# Tuning a nanobody against a Vibrionaceae J domain protein

The target is a J domain-containing protein from Vibrionaceae, and the sequence here may cover only part of it. The binder is a 119-residue nanobody.

Target sequence: MRSSSRRRNQYKFHILRKESSYIAIYDNEDVNVILDDLEEQGYLYLDYIRAKNSVLAVDKWQQVQKEEVARLHHKNRELQETIDALEKEIEQLEKNSRSNTSGSRTRGLNDLSPYSIIGVPEGCDDLQLIKKNHKRLSHIYHADKLQGAVSSDEMMKLINGAYELLTKK

Starting nanobody: EVQLVESGGGVVQPGGSLRLSCAASGSNIFILLMAWYRQAPGKQRELVALILSSGKIKSADSVKGRFTISRVNAKDTVYLQMNSLRPEDTALYYCYMYIIRNGVDDYYWGQGTLVTVSS

Structure prediction before any mutation:
Amino acid sequence: MRSSSRRRNQYKFHILRKESSYIAIYDNEDVNVILDDLEEQGYLYLDYIRAKNSVLAVDKWQQVQKEEVARLHHKNRELQETIDALEKEIEQLEKNSRSNTSGSRTRGLNDLSPYSIIGVPEGCDDLQLIKKNHKRLSHIYHADKLQGAVSSDEMMKLINGAYELLTKK
Amino acid sequence: EVQLVESGGGVVQPGGSLRLSCAASGSNIFILLMAWYRQAPGKQRELVALILSSGKIKSADSVKGRFTISRVNAKDTVYLQMNSLRPEDTALYYCYMYIIRNGVDDYYWGQGTLVTVSS
Repeated sequence: MRSSSRRRNQYKFHILRKESSYIAIYDNEDVNVILDDLEEQGYLYLDYIRAKNSVLAVDKWQQVQKEEVARLHHKNRELQETIDALEKEIEQLEKNSRSNTSGSRTRGLNDLSPYSIIGVPEGCDDLQLIKKNHKRLSHIYHADKLQGAVSSDEMMKLINGAYELLTKK
Repeated sequence: EVQLVESGGGVVQPGGSLRLSCAASGSNIFILLMAWYRQAPGKQRELVALILSSGKIKSADSVKGRFTISRVNAKDTVYLQMNSLRPEDTALYYCYMYIIRNGVDDYYWGQGTLVTVSS
């Protein structure tokens, strides 16, 4: 009998799930054989975590997941606010373009300058701001893809192209 | 707590057969691995055979074709059918299981059952 041979130290546990059931497996010499066998029986390998015992390993894993979901929800809200701000800016630029229209001038997003696409002032040299806005826009169109929003592939191409033009120099 | 109860050892002539059994006691048990180990006098303990919860088996080369491990999950029991026994199989045979019970994993050993192969 291996009594409480694991002292108060942190030990590595592999976390698996089958349906709603979680299981934690101590990282021992047989672990790979056990994990392979469990996966063949329909368990999904999730990750590993360090904890004092298998019960705490499962609890800790679930807490980490709850915190990550909350973080992603907060990030999603921030990105949506950025999208709303940029959509208002695009509408303003479209109004300005109609008031100054010539045959070669702006018609919506197709003719926007790289500065306008990224959402910085014309001629902006602030690489940190350009990077920040590029990152915000990238997260917005990646994150909103599943919500049935605009074609994010076309917007991502536009955003990335503008970023390259603004940062090449 | 969890206890392993072994049986089936004894004295047998060369060429004979024995069947070892080992049952785990306890409730809410999930047994991930069951195995038989043996230890001859003056030697280190060695794996004889193991069986996983899926039924997959691994055996030592020295016993392949002669020993067969099996398990009955409904009874939390592992068996070792030992055929064509030889004097060098004389050893104390230990049941070994890796068990999750009430969310806590641990390893368990039986008390050992003696197998003697002699004329």

The site spans a target helix running through D30, I34 and Q41, a strand carrying I25 and Y26, and the region around S54. Numbering is sequential along each chain, with no antibody scheme applied.

All structures and verdicts here come from computed predictions, not from measurements. Each mutant is compared with the reference, the best design so far, which at first is the starting nanobody.

## 1. S54→Y

Problem: Judge the nanobody's S54→Y mutant: does predicted binding drop?

Solution: Yes, it drops. A small hydroxyl side chain in CDR2 becomes a bulky aromatic one. Neither mutant nor reference docks reliably, so contacts cannot tell us why.

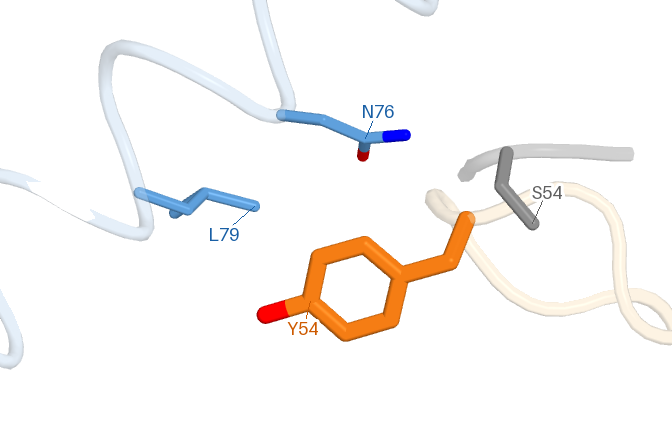
S54→Y near target N76 and L79, with the old binder overlaid on the new pose, the old side chain gray, the new one orange and target residues blue. Only one of the repeated predictions is pictured each time, with dashes for its possible hydrogen bonds; only those that persist from model to model count as bonds in the text.

## 2. F30→V

Problem: What verdict would you give F30→V in CDR1?

Solution: Unfavourable; predicted binding goes down. Valine offers less hydrophobic surface than phenylalanine, but with both poses uncertain, no lost contact can be identified.

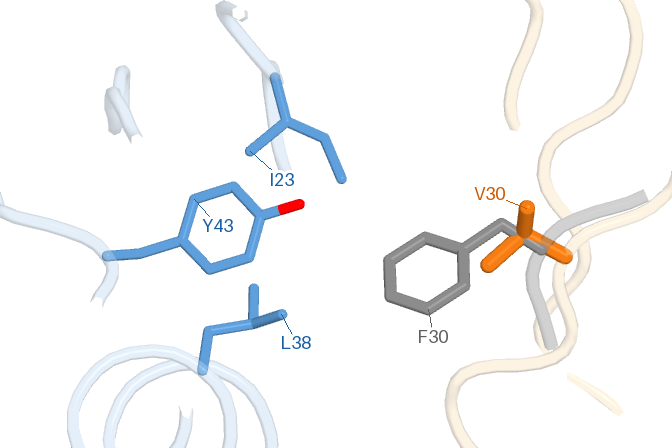
F30→V with target I23, L38 and Y43.

## 3. K56→R

Problem: Does K56→R in CDR2 raise, lower or preserve predicted binding?

Solution: It roughly preserves it. The positive charge stays, the pose remains unresolved, and we keep lysine.

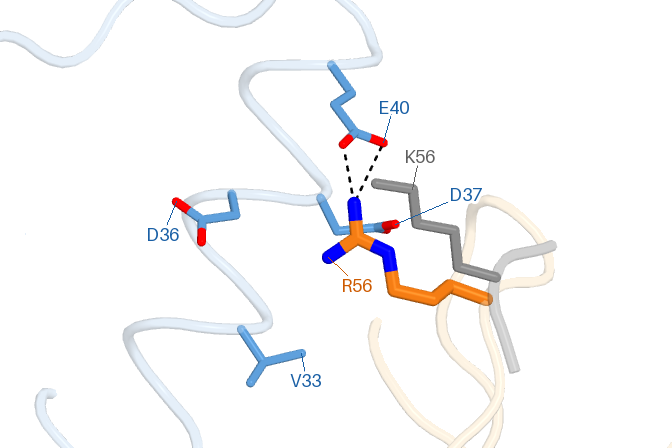
K56→R with target V33, D36, D37 and E40.

## 4. D105→W

Problem: After D105→W in CDR3, is binding expected to go down?

Solution: Yes, it goes down. A short acid gives way to a large ring system. Bulk may be unwelcome here, though there is no dependable pose to confirm that.

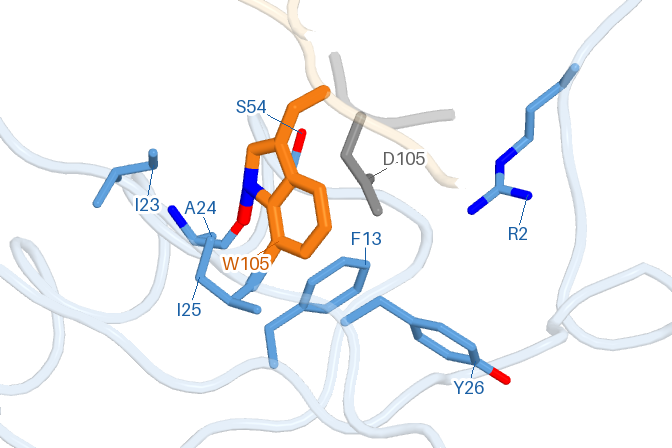
D105→W with target F13, I25, Y26 and S54.

## 5. L32→M

Problem: Judge L32→M in CDR1: does modelled binding drop?

Solution: Yes, it drops. Methionine is still hydrophobic, but unbranched and more flexible. Docking stays uncertain, leaving the cause open.

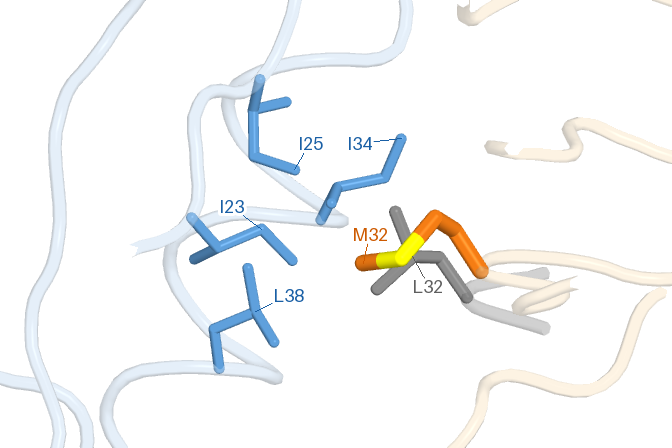
L32→M with target I23, I25, I34 and L38.

## 6. Y98→F

Problem: What is your verdict on Y98→F in CDR3?

Solution: Unfavourable; computed binding falls. Removing the hydroxyl leaves a nonpolar ring, and the nanobody still finds no clear position on the target.

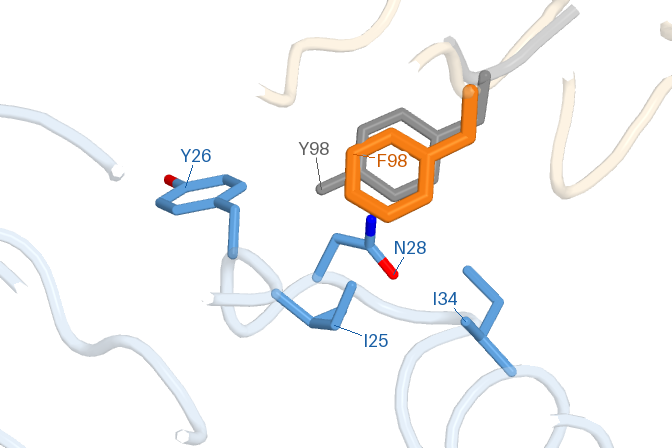
Y98→F with target I25, Y26, N28 and I34.

## 7. Y98→H

Problem: Does Y98→H raise, lower or preserve predicted binding?

Solution: It raises it. A credible pose now emerges, with nanobody H98 hydrogen bonding to target D30 and resting against D30 and I34. Comparing histidine with tyrosine and phenylalanine suggests that a compact, polar ring suits this boundary between acidic and greasy surface. Y98→H becomes the reference.

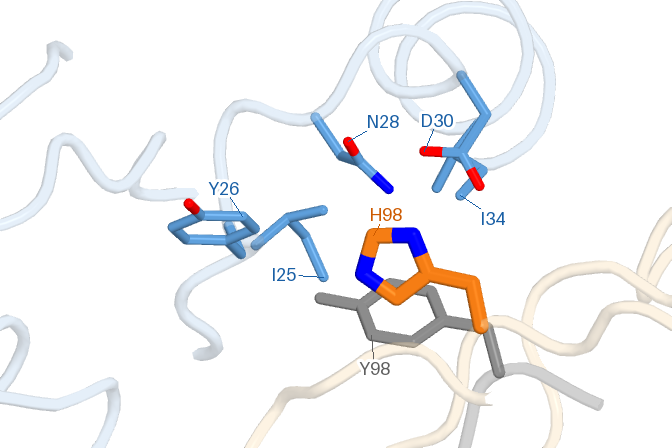
Y98→H with target Y26, D30 and I34.

## 8. D106→W

Problem: With D106→W in CDR3, is binding expected to go down?

Solution: Yes, sharply. The aspartate has no consistent target contact in the reference, yet tryptophan leaves the whole pose uncertain. Contacts do not explain this; the large ring may disturb the loop.

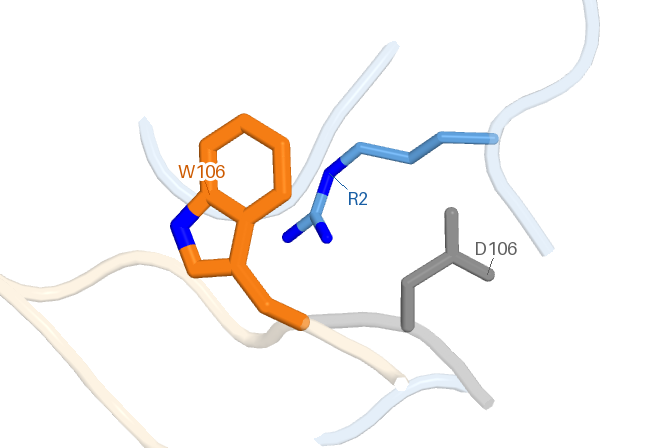
D106→W with target R2.

## 9. D105→S

Problem: Judge D105→S: does predicted binding drop?

Solution: No, it climbs substantially. Like aspartate, serine touches target I25 and hydrogen bonds to the backbone of Y26, while its own backbone bonds to target S54. It gives up packing against Y26, which nanobody H98 now takes on.

Serine probably helps by keeping those bonds without holding a charge against the strand. Its small size also fits the poor showing of tryptophan. The reference is now Y98→H + D105→S.

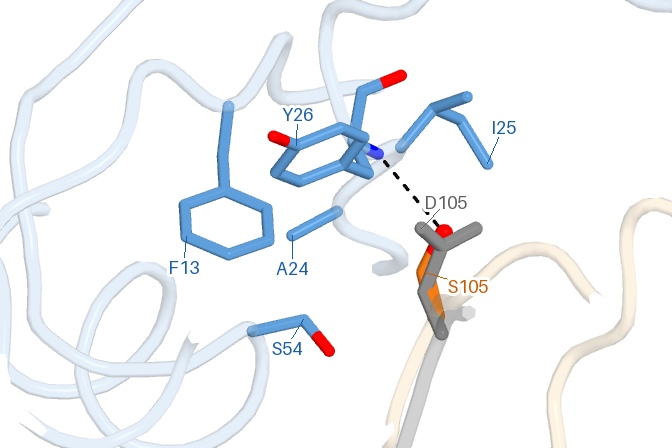
D105→S with target I25, Y26 and S54.

## 10. V104→D

Problem: What verdict would you give V104→D in CDR3?

Solution: Favourable; modelled binding goes up. Valine only grazes target S54 and V55, whereas aspartate hydrogen bonds to both the side chain and backbone of that serine. This seems to outweigh losing the bond from nanobody G103's backbone to the same residue. The change joins the reference.

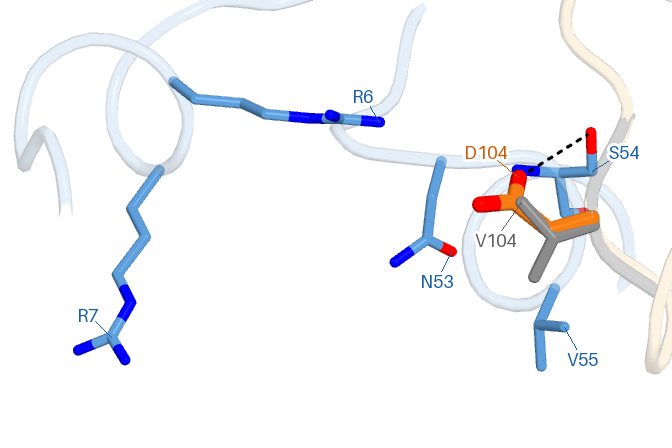
V104→D with target N53, S54 and V55.

## 11. K58→E

Problem: Does K58→E in CDR2 raise, lower or preserve predicted binding?

Solution: It roughly preserves it. Lysine lies against target V33, which glutamate only brushes, while the backbone of nanobody S53 gains a hydrogen bond to target D37. These shifts may cancel, and charge seems to matter little here. The reference keeps K58.

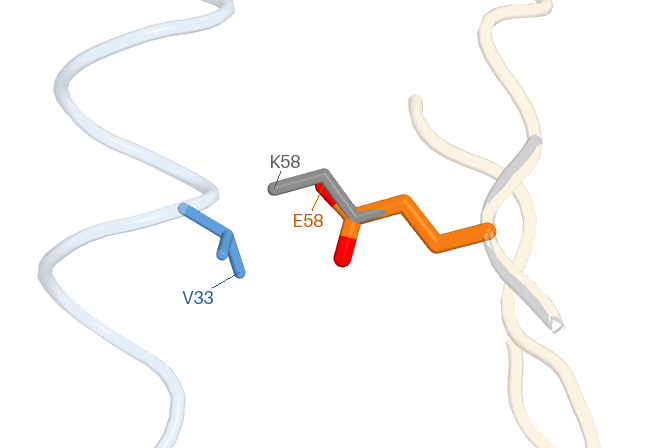
K58→E with target V33.

## 12. S105→I

Problem: After S105→I, is binding expected to go down?

Solution: Yes, steeply, and the pose is no longer reliable. Isoleucine cannot reproduce serine's side-chain hydrogen bond to the backbone of target Y26, and it may crowd I25. Taken with aspartate and tryptophan, this points to a position that prefers something small, polar and neutral.

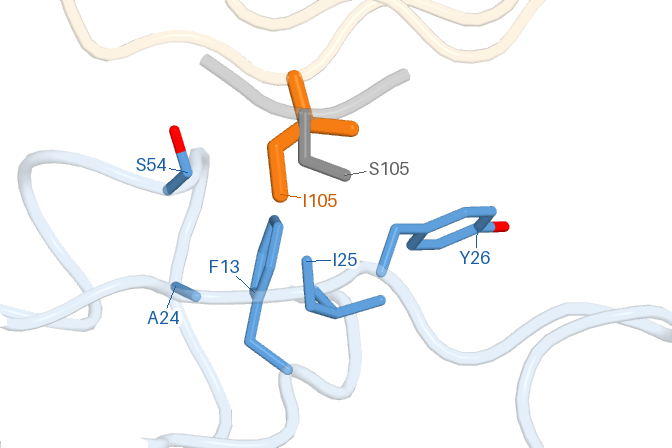
S105→I with target I25, Y26 and S54.

## 13. Y96→I

Problem: Judge Y96→I in CDR3: does computed binding drop?

Solution: Yes, it drops a long way. Tyrosine hydrogen bonds to target N28 and D30 and leans on D30; isoleucine makes no lasting contact. Nanobody H98 also loses its hold on D30, and nanobody S54 its packing against target Q41.

New contacts appear, as nanobody Y37 hydrogen bonds to target E29 and D30 and nanobody R45 forms a salt bridge with E29. They apparently cannot replace the polar network around the tyrosine.

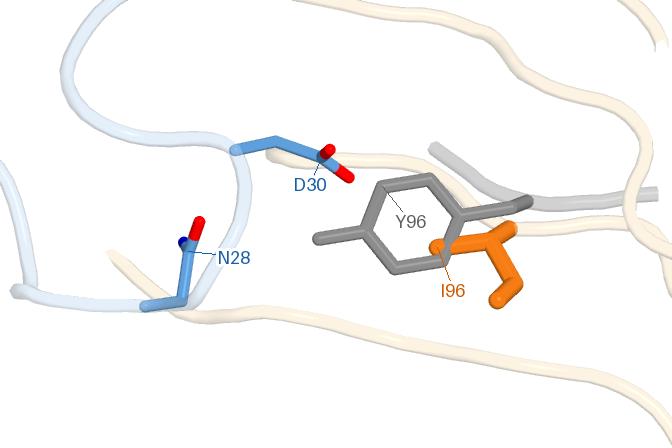
Y96→I with target N28 and D30.

## 14. L32→F

Problem: What is your verdict on L32→F?

Solution: Strongly unfavourable; predicted binding plunges. Leucine nestles among target I25, I34 and L38, but with phenylalanine the docking becomes uncertain. Since methionine also fares worse, this patch probably selects for leucine's shape as well as its hydrophobicity.

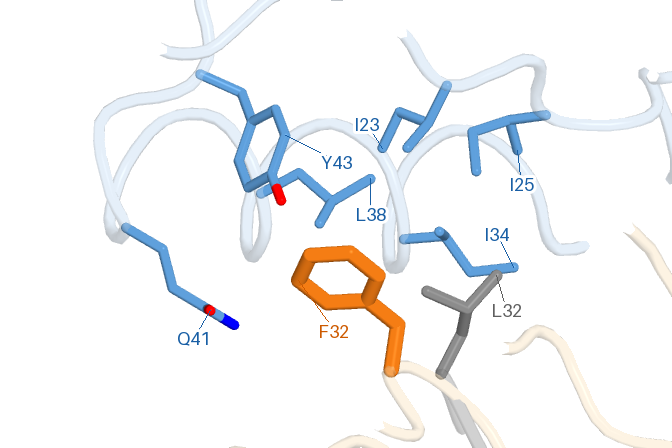
L32→F with target I25, I34 and L38.

## 15. Y107→L

Problem: Does Y107→L in CDR3 raise, lower or preserve modelled binding?

Solution: It more or less preserves it. Leucine covers target Y26 and N28 as tyrosine does, although nanobody H98 stops packing against target D30. The aromatic ring and hydroxyl appear dispensable, but with no clear gain, Y107 stays.

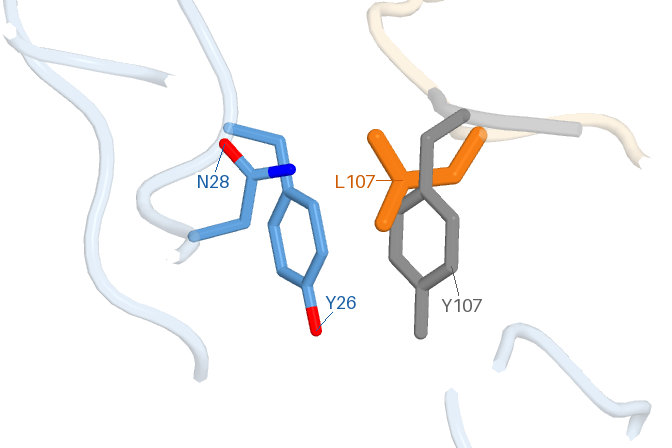
Y107→L with target Y26 and N28.

## 16. L33→V

Problem: With L33→V in CDR1, is binding expected to go down?

Solution: Yes, it goes down. Both side chains touch target I34, but the mutant loses the contact between nanobody L52 and I34. The shorter valine probably loosens this hydrophobic cluster, a cost not covered by a new hydrogen bond from nanobody S53's backbone to target D37. The reference keeps L33.

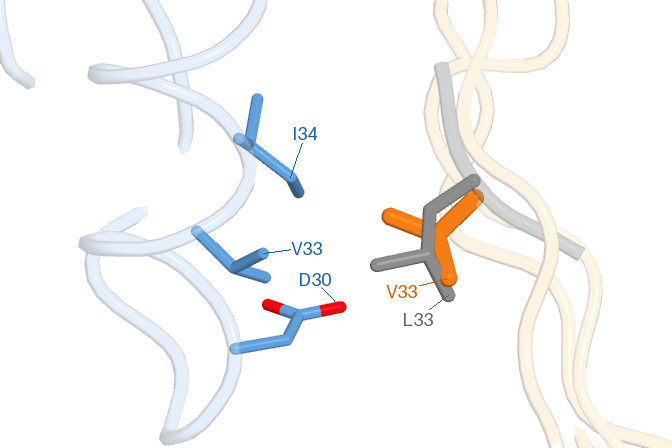
L33→V with target D30, V33 and I34.

## What this target wants

The best design is Y98→H + V104→D + D105→S. Its predicted binding is far better than that of the starting nanobody, though the modelled interface carries only moderate confidence.

Final nanobody: EVQLVESGGGVVQPGGSLRLSCAASGSNIFILLMAWYRQAPGKQRELVALILSSGKIKSADSVKGRFTISRVNAKDTVYLQMNSLRPEDTALYYCYMHIIRNGDSDYYWGQGTLVTVSS

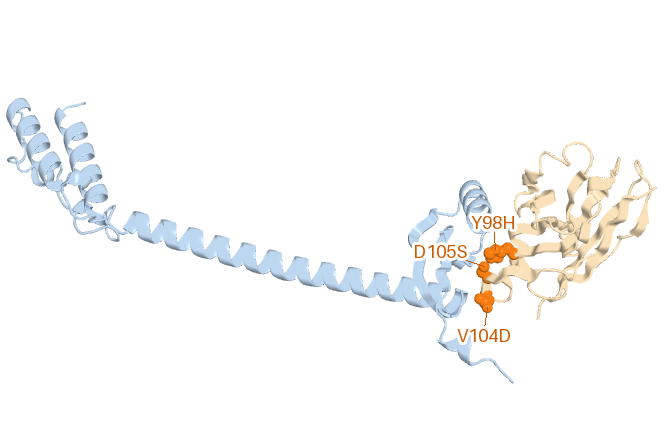
The final complex, with the target pale blue, the nanobody pale orange and the changed side chains as orange spheres.

The predictions favor a well-fitted hydrophobic core. Nanobody L32 sits among target I25, I34 and L38, with nanobody L33 and L52 also meeting I34. Leucine beats the alternatives tried at both 32 and 33.

Around that core, they favor precise polar contacts from CDR3: tyrosine at 96 for target N28 and D30, histidine at 98 for D30, aspartate at 104 for target S54, and a small, neutral serine at 105 for the backbone of Y26.

In the final model, nanobody S53 and S54 also hydrogen bond to target D37, while nanobody K56 and D106 form salt bridges with target E40 and R6, respectively. Positions 58 and 107 look more forgiving.

The predictions argue against bulky aromatics at nanobody positions 32, 54, 105 and 106, against valine at 30 or 33, and against purely nonpolar side chains at 96, 98 and 105.